Client: A phenylalanine stands out on a strand near the start of my target, a GH32 C-terminal domain-containing protein from Dubosiella. How does my 70-residue minibinder meet it?

Target: PRKLWFEQDRLYQFPIEEVLSLQKDLYQGTLKANELYDVKTPCFHATFAIDADSFRIDLREDACLQYQDGLLTFSLEDSGYGRDQRHIEIKQIHTIDLFSDTSSLEIFINNGEYALTTRIYDSMKMNSIAIDRSMELQVRTMDHYTIEREEEKGEGNENERCNSAR

Starting binder: GEREEFVLYYSFEPYDEDGKLHAPLYARNVETGDLGFLWYEDDDTLVLELGGRLLYFDNDFNLVKLERIQ

Modelled complex:
Amino acid sequence: PRKLWFEQDRLYQFPIEEVLSLQKDLYQGTLKANELYDVKTPCFHATFAIDADSFRIDLREDACLQYQDGLLTFSLEDSGYGRDQRHIEIKQIHTIDLFSDTSSLEIFINNGEYALTTRIYDSMKMNSIAIDRSMELQVRTMDHYTIEREEEKGEGNENERCNSAR
Amino acid sequence: GEREEFVLYYSFEPYDEDGKLHAPLYARNVETGDLGFLWYEDDDTLVLELGGRLLYFDNDFNLVKLERIQ
């Protein structure tokens, strides 16, 4: 669920605090320019603390967020049915919150001042984050609760049996 | 003061009201409990009347237009 609110005739959107409070920390630190962070869960929330006038963030297999000259461009190549891009004019970006699951990306800019949502069709085997500059990154999982349920189910099921002594 | 803060919820049944097909989504005002409903303007556009405004979304729920009701 998303929380919606208005400030001076602008719609803000952000996930509700109840969902955020269930998140579990996976990573907190500075990601160096062009260093790959391998996200080991399909369902995660990444927060980028941005102190720059331009940047490029590469996500998943071929998703890209690029900010330059007050224009944020989100693009998907093969995983988004081809070539469509989305553009947002934003004078300044301070924070990006990215919520990813297996089939979608939800991107919130400046604590909800803008929101982008798209469907994405990739394998999730290559689930990484890279940034063209050093940047503070925090990654949390939202599906820790779901992962625990799948693991309890999987202890009597296929994923564990495929790799276990059976 | 009054906060114009809402939460979106899924409804499991679309319904027709006043010649509009309502989407399986609704918004609830956090403080008052008042409801806002989403309907399809056409196959590619969802509309939400909320807080004295009309909000237009595309099929991926990206806001494409906002206008005040008077």

Consultant: Every structure and outcome here reflects a computed view of the interface, with no laboratory measurement behind it. That residue is target Phe6, which forms a hydrophobic patch with Leu4 and Leu11. Binder Leu50, Leu55, Phe57 and Leu63 cover the patch, while the binder's first strand pairs with the backbone of target Arg2 and Leu4. Salt bridges join binder Arg53 and Arg68 to target Asp9, and binder Asp60 to target Arg86 and Arg119.

Client: The first candidate changes binder glutamate 4 to leucine and phenylalanine 57 to asparagine. What happens?

Consultant: Glu4 grazes target Leu4, Trp5 and Phe6, and Phe57 rests on target Leu11. The candidate scores below the start. It has no reliable pose; losing a hydrophobic ring beside the patch may matter, but the mutations cannot be separated.

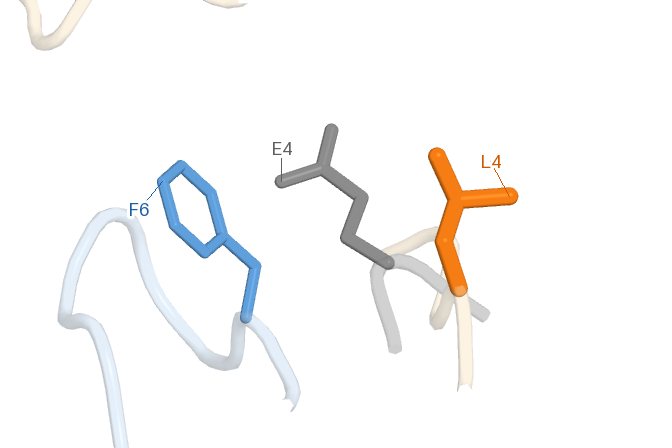
Glutamate 4 to leucine near target Phe6, with the old side chain gray, the new one orange and the target blue. The close-ups each come from a single predicted structure, whose polar contacts are dashed; a bond that most other predictions lack is treated as absent in the text.

Client: What about leucine 55 to glutamate with phenylalanine 61 to arginine?

Consultant: Leu55 lies against target Phe6 and Leu11, while Phe61 brushes target Arg2 and Gln13. The pair is predicted to be harmful. No convincing arrangement emerges, perhaps because one charge faces a greasy patch and the other approaches a like charge.

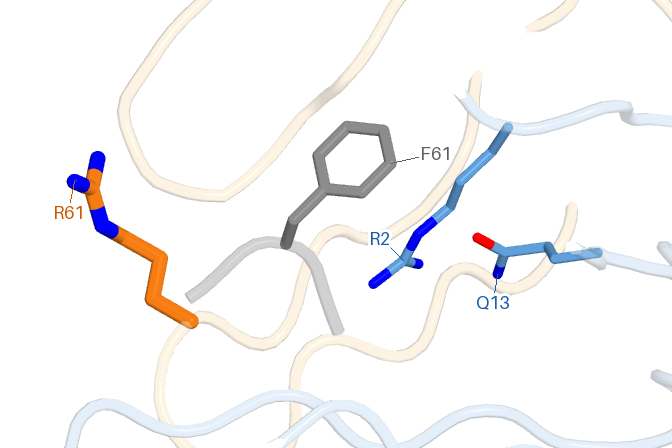
Phenylalanine 61 to arginine, overlaid on the earlier pose, with target Arg2 and Gln13.

Client: And glutamate 4 to tyrosine alone?

Consultant: Glu4 only skims target Leu4, Trp5 and Phe6. This mutation is expected to reduce affinity. The binder's placement becomes uncertain, which those faint contacts do not explain.

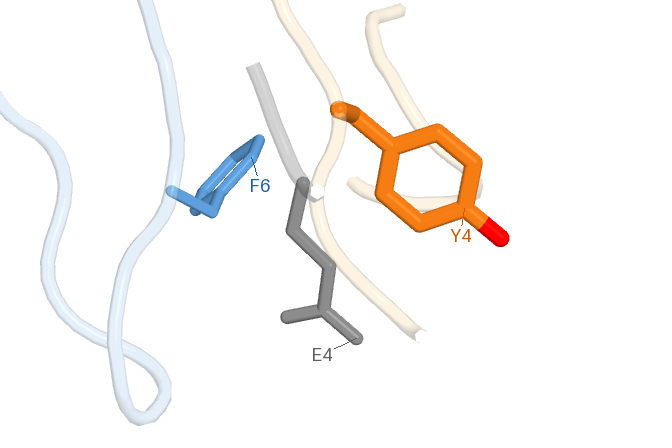
Glutamate 4 to tyrosine beside target Phe6.

Client: Suppose we change phenylalanine 61 to tryptophan and leucine 66 to arginine?

Consultant: Phe61 lightly touches target Arg2 and Gln13, and Leu66 skirts target Phe6, Asp9 and Leu11. The modelled interface deteriorates. Without a dependable pose, I can only suggest that the larger ring, or a charge beside the patch, fits poorly.

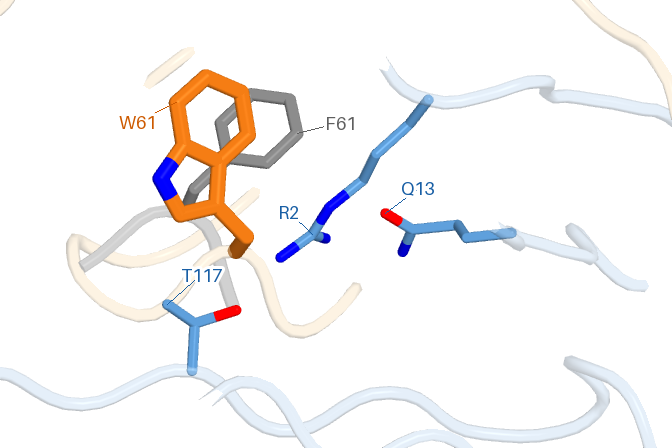
Phenylalanine 61 to tryptophan, overlaid on the earlier pose, with target Arg2, Gln13 and Thr117.

Client: How does glycine 51 to alanine fare?

Consultant: Gly51 sits in a loop, just reaching target Phe6. The candidate scores about level with the start, which remains the running best. The added methyl meets that ring, apparently too small a gain to register here.

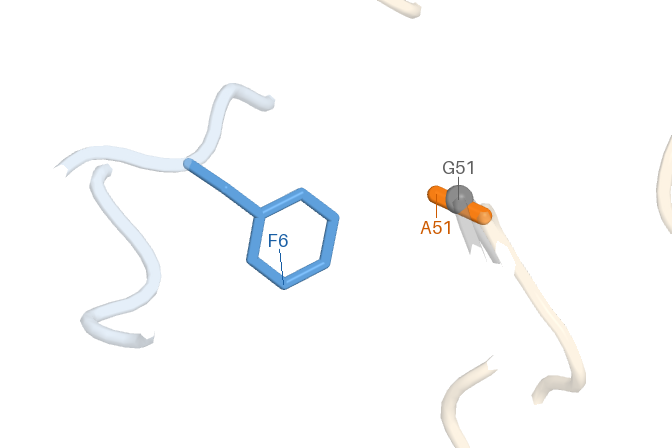
Glycine 51 to alanine beside target Phe6.

Client: What about the binder's own phenylalanine 6 to methionine?

Consultant: This first-strand residue shares a backbone hydrogen bond with target Leu4 and leans on target Phe6. The modelled interface improves greatly, making this the running best. Met6 keeps the hydrogen bond but gives up the ring contact. Binder Tyr9 and Tyr10 now meet target Pro1, and Tyr10 hydrogen-bonds to target Arg2, while binder Phe57 leaves target Leu11. A flexible side chain may let the strand settle better along its length.

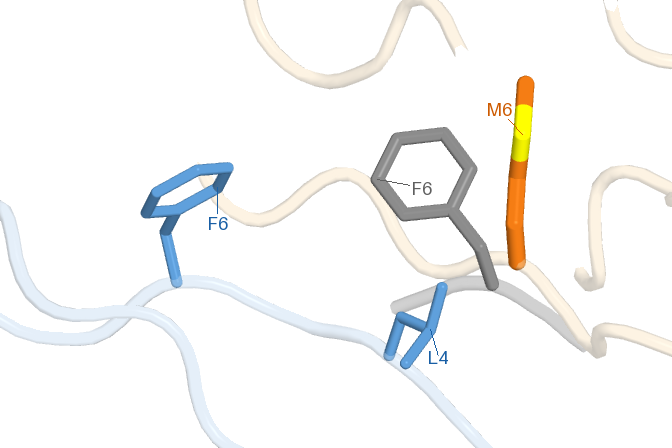
Binder phenylalanine 6 to methionine, with target Leu4 and Phe6.

Client: Keeping Met6, what does serine 11 to asparagine do?

Consultant: Ser11 is a loop residue without lasting target contact. The candidate scores far below the running best. Asn11 makes no lasting contact either, but binder Phe12 trades target Arg119 for Thr117, and binder Asp60 and Phe61 lose backbone hydrogen bonds to target Thr117 and Arg2, respectively. Serine may support a loop shape that positions these contacts.

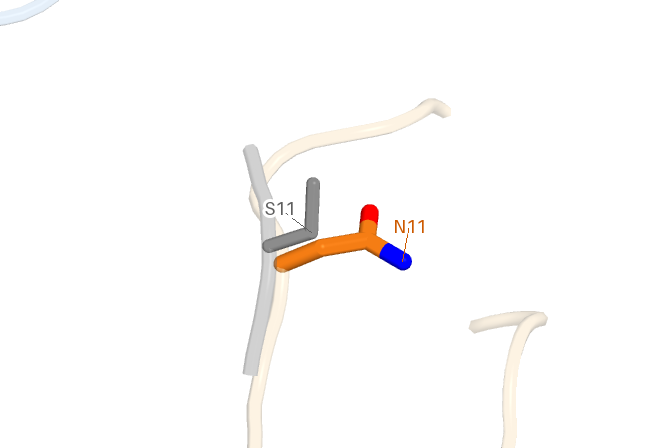
Serine 11 to asparagine, with no target residue near enough to draw.

Client: And phenylalanine 57 to tyrosine with arginine 68 to lysine?

Consultant: Phe57 now grazes target Leu4 and Gln13, and Arg68 forms a salt bridge with target Asp9. Together the mutations are expected to reduce affinity sharply. No trustworthy pose remains. The hydroxyl could be hard to bury, or lysine could pair less well with the aspartate.

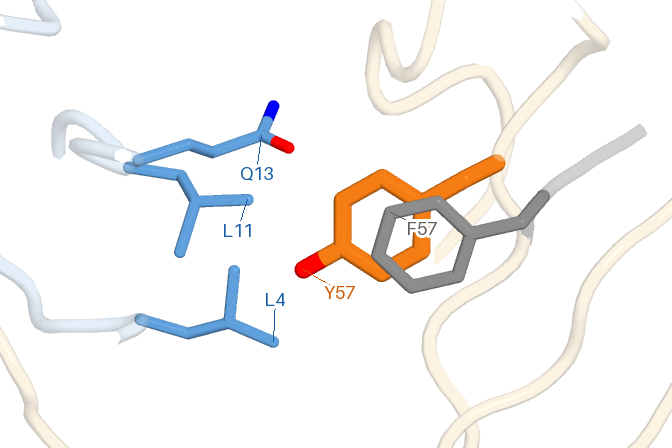
Phenylalanine 57 to tyrosine, overlaid on the earlier pose, with target Leu4, Leu11 and Gln13.

Client: What if glutamate 5 to valine accompanies glycine 51 to alanine?

Consultant: Glu5 lies against target Lys3 and Trp5, forming a salt bridge with the lysine; Gly51 has no persistent contact here. The pair is predicted to be helpful and becomes the running best. The pose shifts, Val5 touches both target residues without the salt bridge, and Ala51 meets target Phe6. Better nonpolar packing is a plausible reason. Alanine alone makes little difference in the starting design, but valine is never tested alone, so the credit stays with the pair.

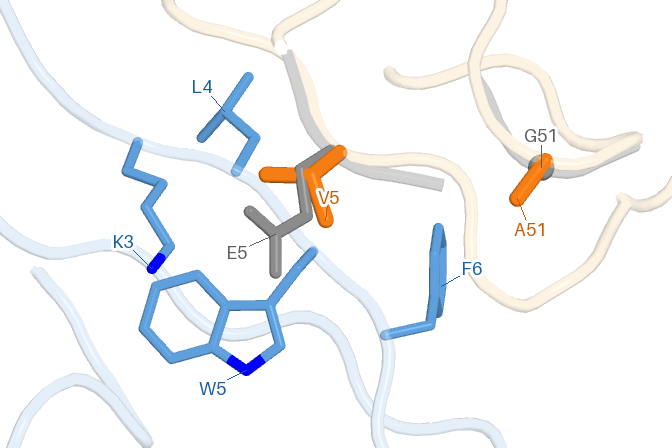
Glutamate 5 to valine and glycine 51 to alanine, with the old binder overlaid on the new pose, beside target Lys3, Leu4, Trp5 and Phe6.

Client: With Val5, Met6 and Ala51 carried forward, how about phenylalanine 61 to glutamate?

Consultant: Phe61 makes a backbone hydrogen bond to target Arg2. The modelled interface deteriorates badly. Glu61 scarcely reaches that arginine, the binder moves, and its Tyr10 loses target Pro1 and Arg2. An opposite charge nearby does not guarantee a salt bridge, and the ring may help hold this loop in place.

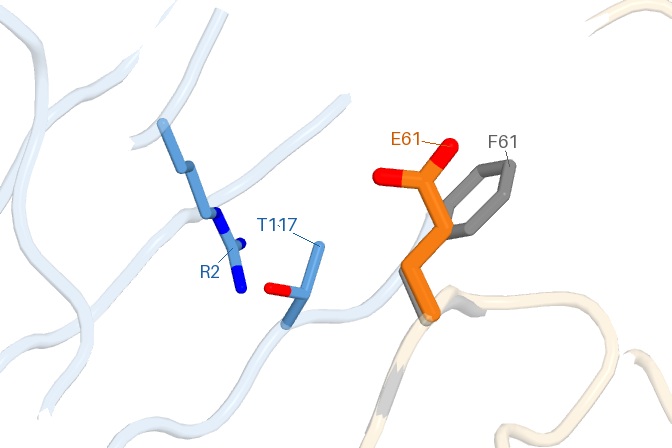
Phenylalanine 61 to glutamate, with target Arg2 and Thr117.

Client: What does leucine 21 to valine do?

Consultant: Leu21 occupies a loop and has no regular partner on the target. The mutation is predicted to be very harmful, leaving the docking unresolved. Contacts offer no explanation, though leucine might support the binder's own fold.

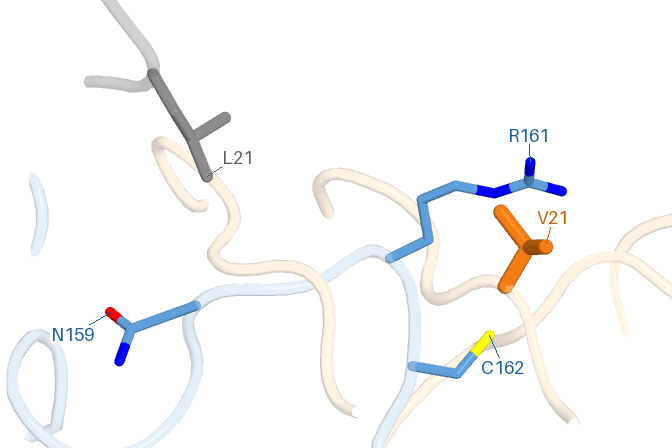
Leucine 21 to valine, overlaid on the earlier pose, with target Asn159, Arg161 and Cys162.

Client: And returning methionine 6 to phenylalanine?

Consultant: Met6 pairs with the backbone of target Leu4. The reversal scores far below the running best. That bond survives, but the pose shifts, separating binder Val5 from target Trp5 and binder Leu50 from target Leu4. This again suggests that the rigid ring hinders how the strand seats.

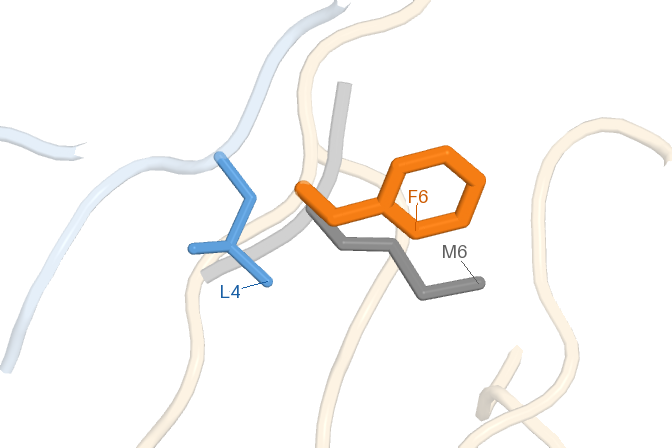
Methionine 6 to phenylalanine beside target Leu4.

Client: What about phenylalanine 57 to tyrosine by itself?

Consultant: Phe57, on the fifth strand, makes glancing contact with target Arg2, Leu4 and Gln13. The mutation is expected to reduce affinity greatly, and no pose is credible. Here a single hydroxyl is enough. Since the candidate containing Asn57 also scores lower, I infer that this position tolerates polar groups poorly.

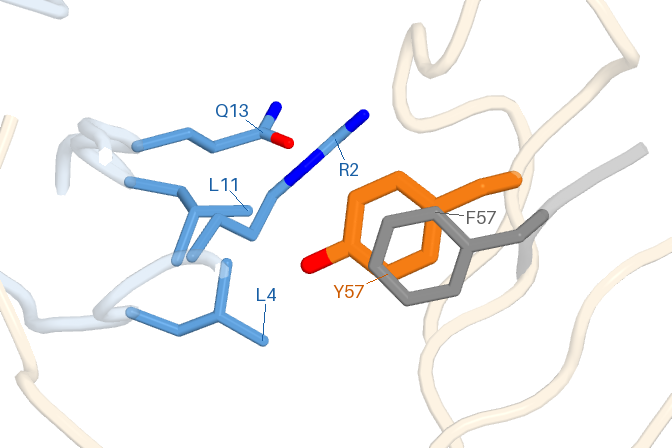
Phenylalanine 57 to tyrosine, overlaid on the earlier pose, with target Arg2, Leu4, Leu11 and Gln13.

Client: How does leucine 55 to isoleucine compare?

Consultant: Leu55 spans target Phe6 and Leu11. With isoleucine, the modelled interface deteriorates severely. Ile55 retains only the phenylalanine. In the shifted pose binder Met6 gains target Leu4 and Phe6, but binder Val5, Phe12 and Leu50 lose target Trp5, Glu106 and Leu4, respectively. Branching nearer the backbone probably gives the wrong shape for the patch.

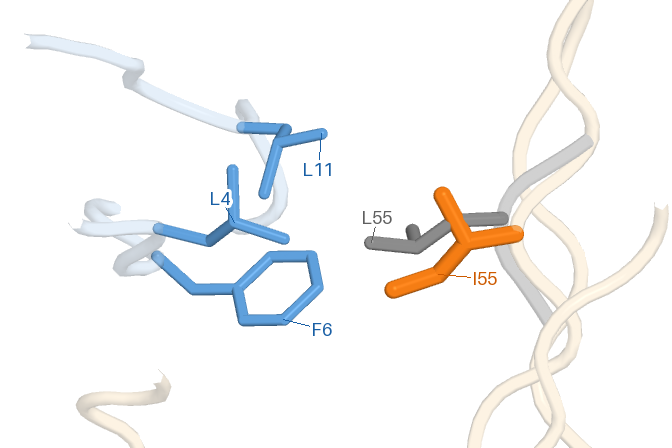
Leucine 55 to isoleucine, with target Leu4, Phe6 and Leu11.

Client: And leucine 63 to glutamate?

Consultant: Leu63 reaches from a loop onto target Leu11. This candidate is predicted to be strongly harmful. Glu63 hardly meets that leucine, the pose changes, and binder Asp60 loses its links to target Arg83, Thr117 and Thr118. A carboxylate likely resists burial there, unsettling the neighbouring loop.

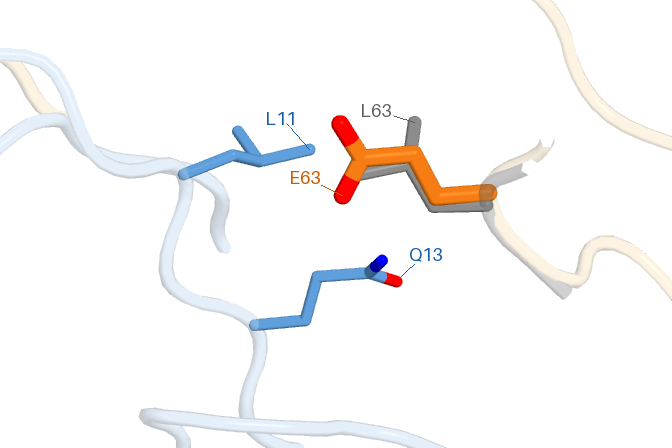
Leucine 63 to glutamate, with target Leu11 and Gln13.

Client: What if methionine 6 to phenylalanine comes with leucine 35 to valine?

Consultant: Met6 has its backbone bond to target Leu4, and loop residue Leu35 brushes target Asn163. The combination scores far below the running best. Binder Phe6 keeps the bond and presses against Leu4, while Val35 has no stable contact. As the pose shifts, binder Val5, Phe12 and Leu50 lose target Lys3, Arg119 and Phe6, respectively. The reversal alone already scores poorly, so valine's share is unclear.

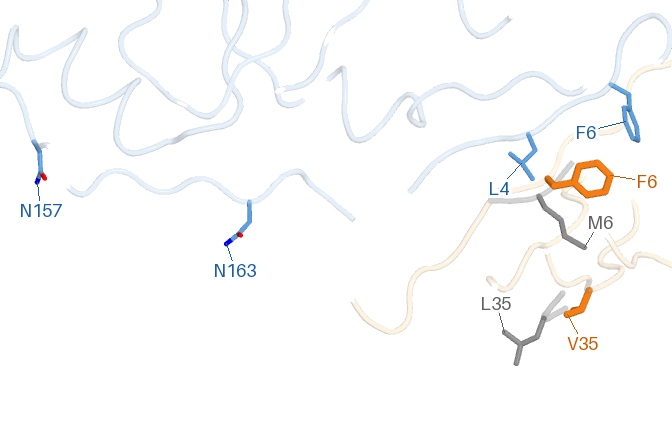
Methionine 6 to phenylalanine and leucine 35 to valine, with target Leu4, Phe6, Asn157 and Asn163.

Client: Which design is best overall?

Consultant: The one combining glutamate 5 to valine, phenylalanine 6 to methionine and glycine 51 to alanine. It scores far above the start, with a confidently predicted interface.

Final binder: GEREVMVLYYSFEPYDEDGKLHAPLYARNVETGDLGFLWYEDDDTLVLELAGRLLYFDNDFNLVKLERIQ

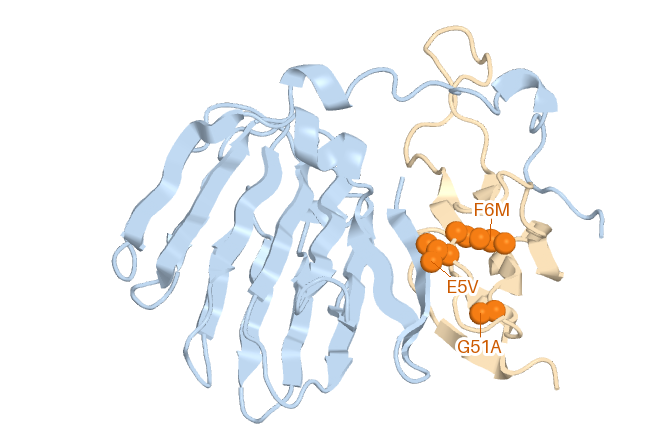
The final complex, with the target pale blue, the binder pale orange and side chains that differ from the start as orange spheres.

Client: So what does this target want from a binder?

Consultant: The predictions favor a strand pairing with target Arg2 and Leu4, with flexible methionine rather than phenylalanine at binder position 6. They favor nonpolar cover for target Leu4, Phe6 and Leu11 from binder Leu50, Leu55 and Leu63, together with the small hydrophobic pair Val5 and Ala51.

Around that core, binder Tyr10 meets target Pro1, Arg2 and Glu106, and binder Phe12 rests on target Thr118 and Arg119. Binder Arg53 and Arg68 complement target Asp9, while binder Asp58 and Asp60 engage the target's Arg83, Arg86 and Arg119, although none of these positions is tested alone.

The predictions discourage charge at binder positions 55 and 63, isoleucine at 55, and polar groups at 57. They also favor keeping binder Glu4, Ser11, Leu21 and Phe61, since a side chain with little target contact may still shape the interface.